Student: The target is a CdiI immunity protein domain-containing protein from Pseudomonas.

Target sequence: MNMKNYSILGQLLGCYFHQDWPEEFSDSSEVIHEIINSEPHDKLLAGVDELDQLLALKLSEEACREIMIAKIGCFFEPESEGLTYADWLLRVRVAFLEH

Starting minibinder: MEVLIQLPKGQFKPLRKVRQGIIEEFSRRGIAIAQHFRRVNHILIISFDNEEEKELILEVIDRVAKRLFGKKGAREFMKYVRVVQ

A model of the two together, with the target as the first chain:
């Protein structure tokens, strides 16, 4: 097992954006809304901490995708909505903070 | 070699809560479990490579189910848990 596991993002993003997430949700905005309304505020803030750690790595898009899929279990493809991972993750961070 | 959790159709929220609990419990033990998960429809799939991993996964599932559903509810929940080897 590895030293950094992003367990909060696994719970917040991976458990919602799983392989068959379109069966439950119409688009990524609907998923984010459900996450914010369903999860405790302190967990959302812990998620922001993990997002900051991930973003600070300044990963290439390919490397970020690998972490998101393999370590976090998030199967949403930001490209499907015209976004990079970097841009999408910043939007998620803002969303978790603004509510 | 997999552990499968297959709940009745349409029970996405309980399955999500169990998955979240498994991640949390393994994280407390210093283990990144997310890379072992797959989800197909209403089936949560957790891969393992050996008997030690299998037993740990089953122990964690039982612990999480007890926390979420109580002792009686966990007993019923475990009926939906299968091992494929």
């Amino acid at each position: 097992m590895n030293m950094k596991n992003y367990s909060i993002l696994g719970q917040l993003l991976g458990c919602y954006f799983h392989q068959d997430w379109p069966e439950e949700f119409s688009d990524s905005s609907e998923v984010i809304h459900e996450i914010i309304n369903s999860e405790p505020h302190d967990k959302l803030l812990a998620g922001v901490d993990e997002l900051d750690q991930l973003l600070a790595l300044k990963l290439s898009e390919e490397a970020c995708r690998e972490i998101m899929i393999a370590k976090i279990g998030c199967f949403f493809e930001p490209e499907s909505e015209g976004l990079t991972y970097a841009d999408w993750l910043l939007r998620v961070r803002v969303a978790f903070l603004e509510h | 070699m997999e552990v499968l959790i297959q709940l009745p159709k349409g029970q996405f929220k309980p399955l999500r809560k169990v998955r979240q609990g498994i991640i949390e419990e393994f994280s407390r033990r210093g283990i990144a479990i997310a890379q072992h998960f797959r989800r197909v429809n209403h089936i949560l799939i957790i891969s393992f490579d050996n008997e030690e991993e299998k037993e740990l996964i089953l122990e964690v599932i039982d612990r999480v189910a007890k926390r979420l559903f109580g002792k009686k509810g966990a007993r019923e929940f475990m009926k939906y848990v299968r091992v494929v080897q």

All structures and effects on binding are computed rather than measured.

With the start as the reference, what does F to L at binder position 12 do?

Tutor: Predicted affinity decreases sharply. F12, in the binder's first helix, rests against target E24. The leucine design cannot be placed reliably on the target, so the cause is unclear.

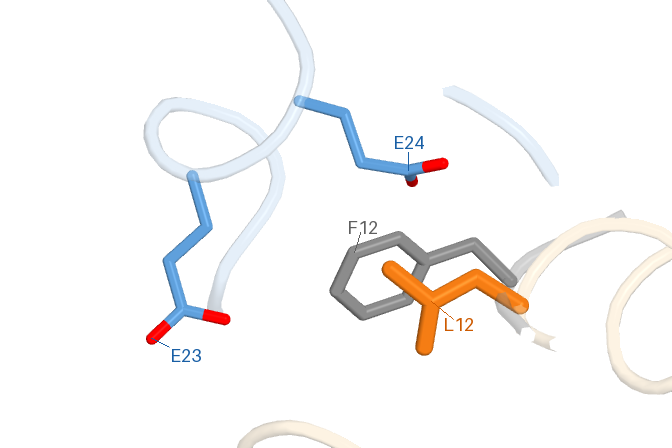
F to L at position 12, overlaid on the reference pose near target E23 and E24, with the old side chain gray, the new orange and target residues blue. Throughout, dashed lines are the polar contacts of just the one model drawn; the text goes by what most predictions agree on, which may be fewer bonds.

Student: And E to N at position 24?

Tutor: It comes out far behind in the prediction, with no dependable bound structure. The binder's E24 only grazes target Q11, which hardly explains the drop.

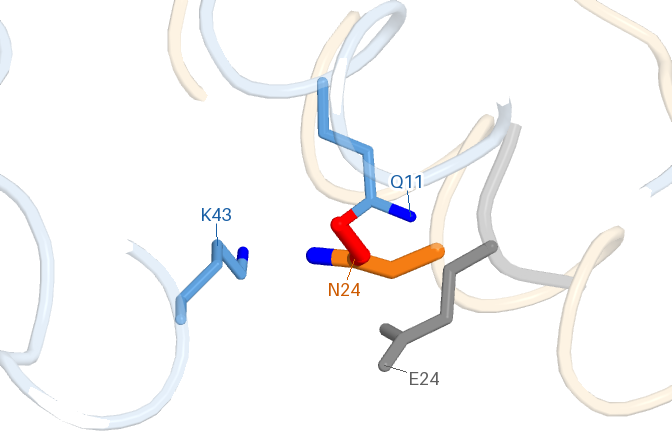
E to N at position 24, near target Q11 and K43.

Student: What about N to Y at position 41?

Tutor: That is predicted to be very harmful. Loop residue N41 hydrogen-bonds through its backbone to target D20. Tyrosine may disturb the loop, but its placement is too uncertain to tell.

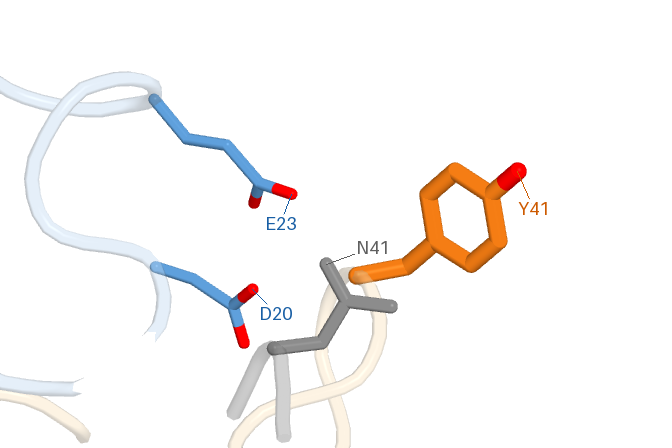
N to Y at position 41, near target D20 and E23.

Student: Suppose we combine Q to V at position 20, I to V at position 23 and R to K at position 38.

Tutor: This is a poorer predicted binder. Position 20 loses its hydrogen bonds to target E39 and the Q11 backbone, while position 23 trades target S7 and G10 for C15. Position 38 still skims target Q19. The lost bonds may matter, but no swap is isolated.

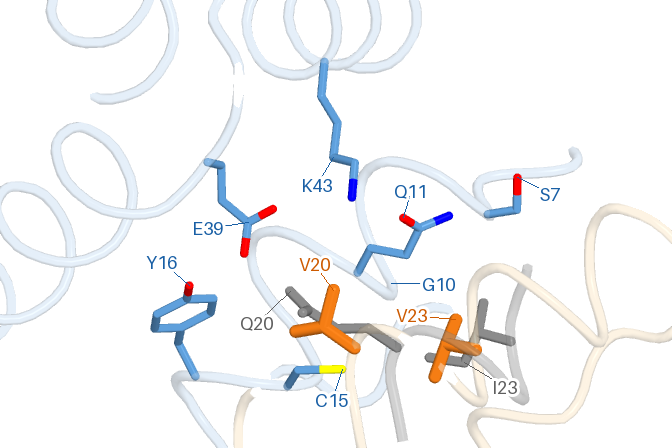
Q to V at position 20 and I to V at position 23, near target Q11, C15 and E39.

Student: How does Q to P at position 35 fare?

Tutor: It is predicted to diminish binding greatly. Loop residue Q35 only brushes target A70, and the proline design has no trustworthy placement. Proline may restrict the backbone unfavorably.

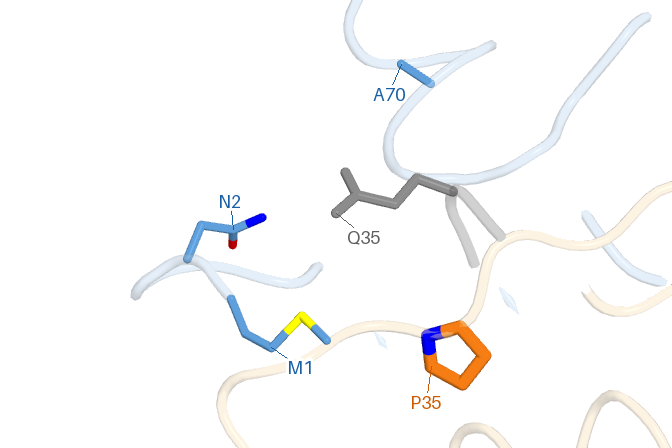
Q to P at position 35, overlaid on the reference pose near target M1, N2 and A70.

Student: And I to V at position 31?

Tutor: The swap is predicted to be harmless. The shorter loop residue loses contact with target M1, suggesting that contact is dispensable. The start remains the reference.

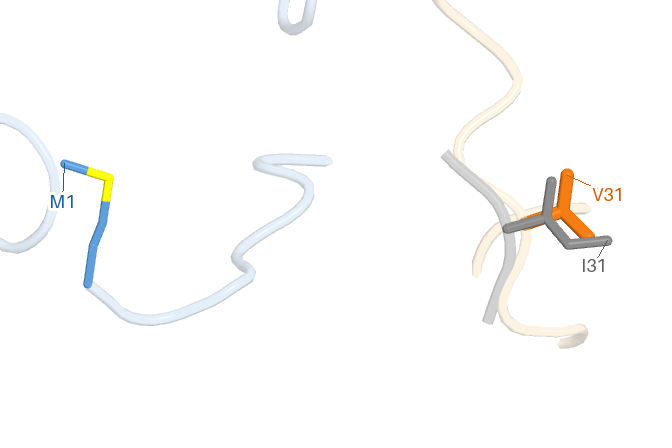
I to V at position 31, near target M1.

Student: What if that swap joins R to H at position 38 and R to S at position 39?

Tutor: Predicted affinity decreases, and the binder sits differently. V31 and H38 make no lasting contact. In the second strand, S39 lacks arginine's hydrogen bond to target H18, though it touches H18 and F75 and bonds to the target backbone at Q19 and G73. No single swap can be blamed.

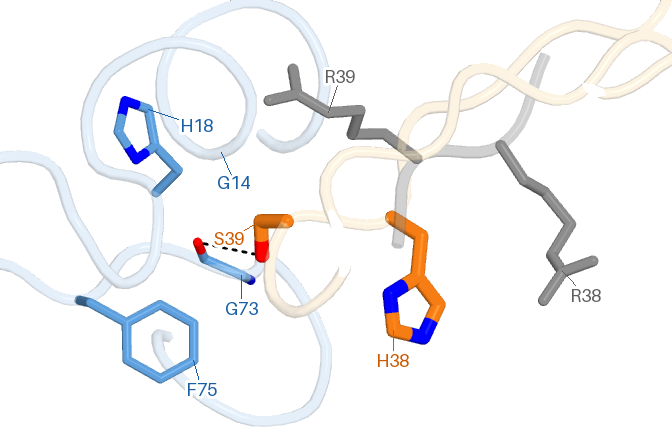
R to S at position 39 and R to H at position 38, near target H18, G73 and F75, with the reference overlaid on the new pose.

Student: What does I to N at position 23 do?

Tutor: It comes out behind in the prediction. Isoleucine lies against target S7, G10 and Q11, which asparagine scarcely reaches. A polar side chain probably covers this helical surface less well.

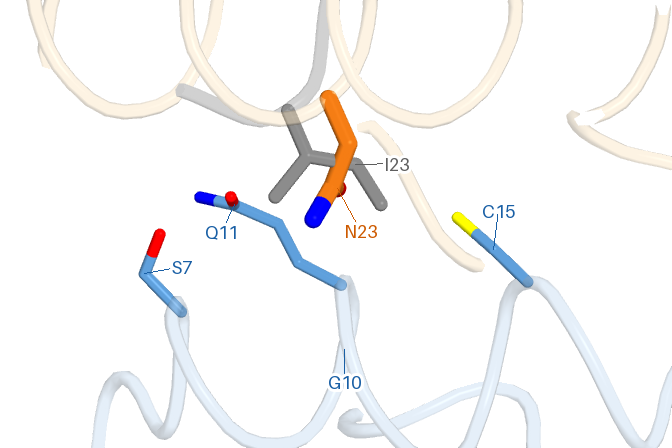
I to N at position 23, near target S7, G10 and Q11.

Student: How about Q to K at position 20, I to L at position 22 and R to E at position 67?

Tutor: That design is a far poorer predicted binder, with no reliable placement. Of the original residues, only Q20 steadily engages the target. Losing its hydrogen bonds is a plausible cause, though the other swaps could affect the fold.

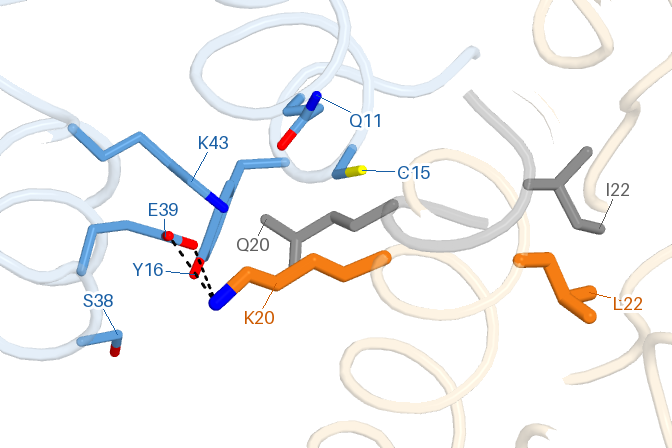
Q to K at position 20 and I to L at position 22, near target Q11, C15 and E39.

Student: And I to Q at position 23?

Tutor: It is predicted to be harmful. Glutamine only skims target G10, Q11 and C15. A new salt bridge from binder R16 to target E34 and a backbone hydrogen bond from binder F37 to target Q19 apparently cannot replace the nonpolar contact.

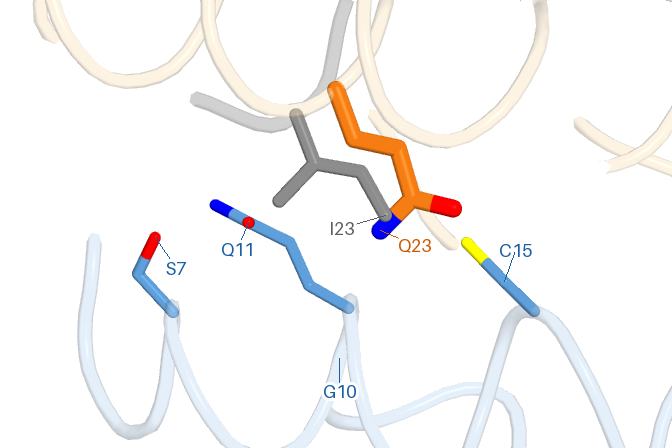
I to Q at position 23, near target G10, Q11 and C15.

Student: What about R to H at position 19?

Tutor: Predicted affinity increases greatly, making this the reference. Both residues lean on target C15 from the first helix, and binder A34 now meets target K71. The compact ring may let the binder settle better, though the contacts hardly explain so large a gain.

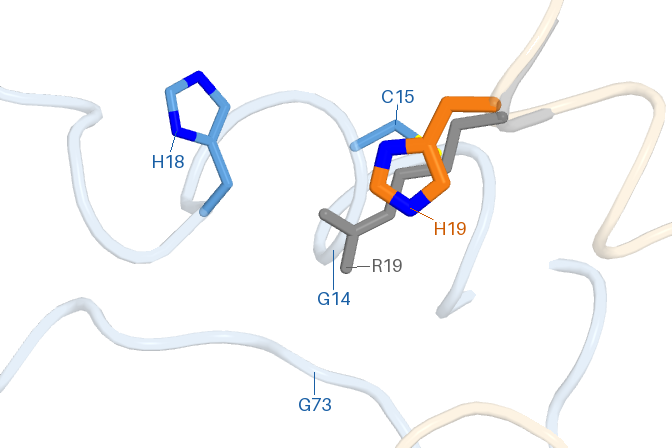
R to H at position 19, near target G14, C15 and H18.

Student: Suppose we add I to V at position 23, S to D at position 27 and N to H at position 41.

Tutor: Predicted binding is about unchanged, so the reference stays. V23 keeps only target Q11, D27 preserves hydrogen bonds to target N5 and S7, and H41 keeps the backbone bond to target D20 while adding a hydrogen bond to E23. Gains and losses may cancel.

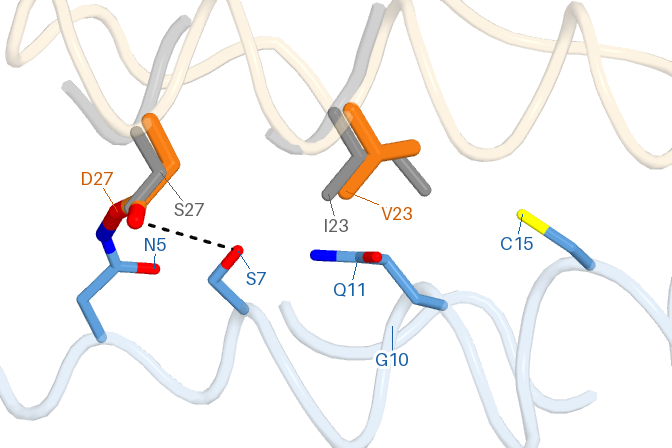
I to V at position 23 and S to D at position 27, near target N5, S7 and Q11.

Student: And F to M at position 37?

Tutor: It is predicted to diminish binding. This strand position loses its backbone hydrogen bond to target Q19, and binder A34 leaves target K71. The ring perhaps helps hold the strand in place.

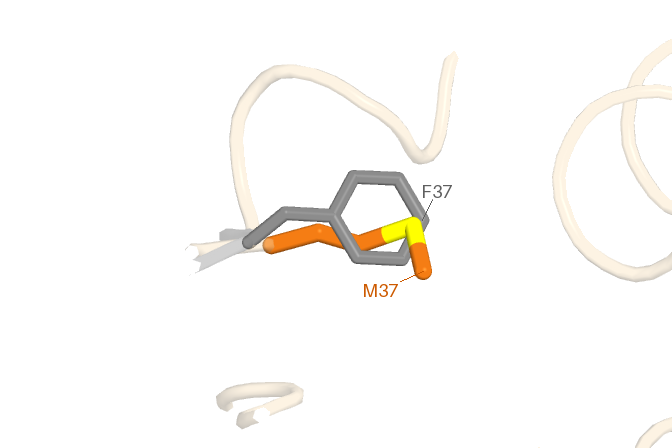
F to M at position 37, with no target residue close enough to draw.

Student: What does A to I at position 34 do?

Tutor: It is predicted to boost binding and joins the reference. Alanine touches target K71, while isoleucine also reaches I72. The added hydrophobic contact from this loop probably outweighs binder I23 slipping off target S7.

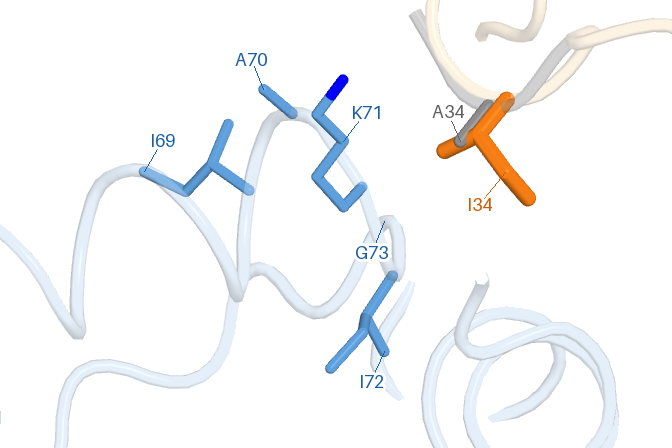
A to I at position 34, near target K71 and I72.

Student: How about F to K at position 12, R to Q at position 39 and H to G at position 42?

Tutor: This design comes out ahead in the prediction and becomes the reference. K12 still lies against target E24, where positive charge may suit. Q39 loses the hydrogen bond to target H18 but still touches it and keeps the backbone bond to Q19. G42 newly brushes target D20, while binder K13 loses a salt bridge to target E34. The credit cannot be divided among the swaps.

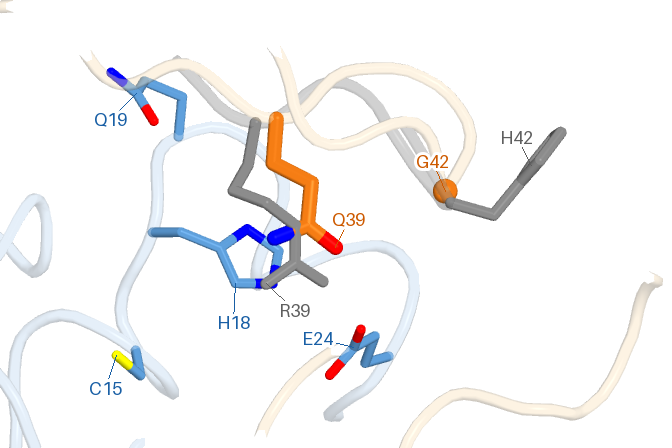
R to Q at position 39 and H to G at position 42, near target H18, Q19 and E24.

Student: And Q to R at position 20?

Tutor: Predicted affinity decreases. Arginine forms a salt bridge with target E39, but gives up the hydrogen bond to the Q11 backbone and approaches positively charged target K43. Those costs seem to exceed the gain.

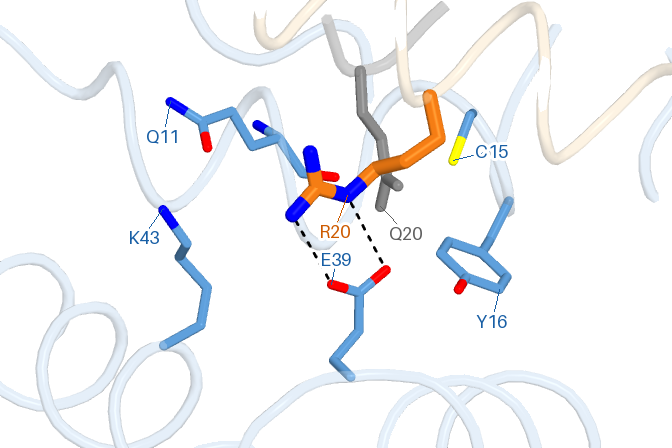
Q to R at position 20, near target Q11, E39 and K43.

Student: What about I to E at position 34?

Tutor: It gives a poorer predicted binder. Glutamate still touches target K71 and I72, but forms no salt bridge with the lysine. A charge probably suits this spot less than a hydrophobic side chain.

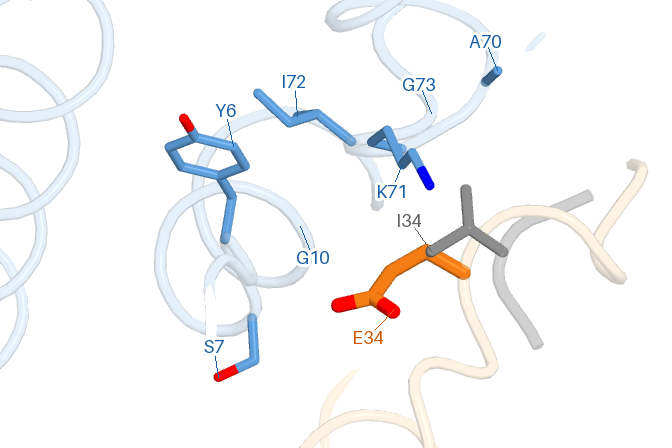
I to E at position 34, near target K71 and I72.

Student: Which design is best overall?

Tutor: The reference, which comes out far ahead of the start in the prediction and has a confidently modelled interface. It carries F to K at position 12, R to H at position 19, A to I at position 34, R to Q at position 39 and H to G at position 42.

Its sequence: MEVLIQLPKGQKKPLRKVHQGIIEEFSRRGIAIIQHFRQVNGILIISFDNEEEKELILEVIDRVAKRLFGKKGAREFMKYVRVVQ

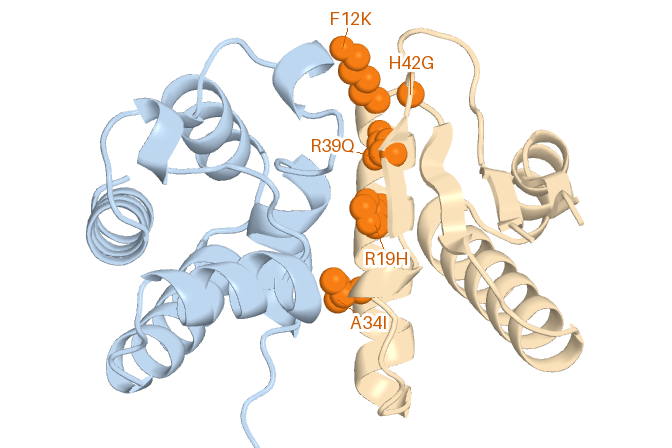
The final complex, with the target pale blue, the binder pale orange and side chains that differ from the start as orange spheres.

Student: So what does this target want from a binder?

Tutor: Along the first helix, the predictions favor histidine at 19 against target C15, glutamine at 20 bonding to target Q11 and E39, and a nonpolar side chain at 23 over target G10 and Q11. Binder K12 and R16 meet target E24, and S27 bonds to target N5 and S7, though their individual worth is untested.

Beyond that helix, they favor isoleucine at 34 against target K71 and I72, phenylalanine at 37, and backbone hydrogen bonds from positions 37, 39 and 41 to target Q19 and D20. Binder K12, Q39 and G42 are supported only as a set.

The predictions argue against arginine at 20, polar amides at 23, glutamate at 34 and methionine at 37, and strongly against leucine at 12, asparagine at 24, proline at 35 and tyrosine at 41.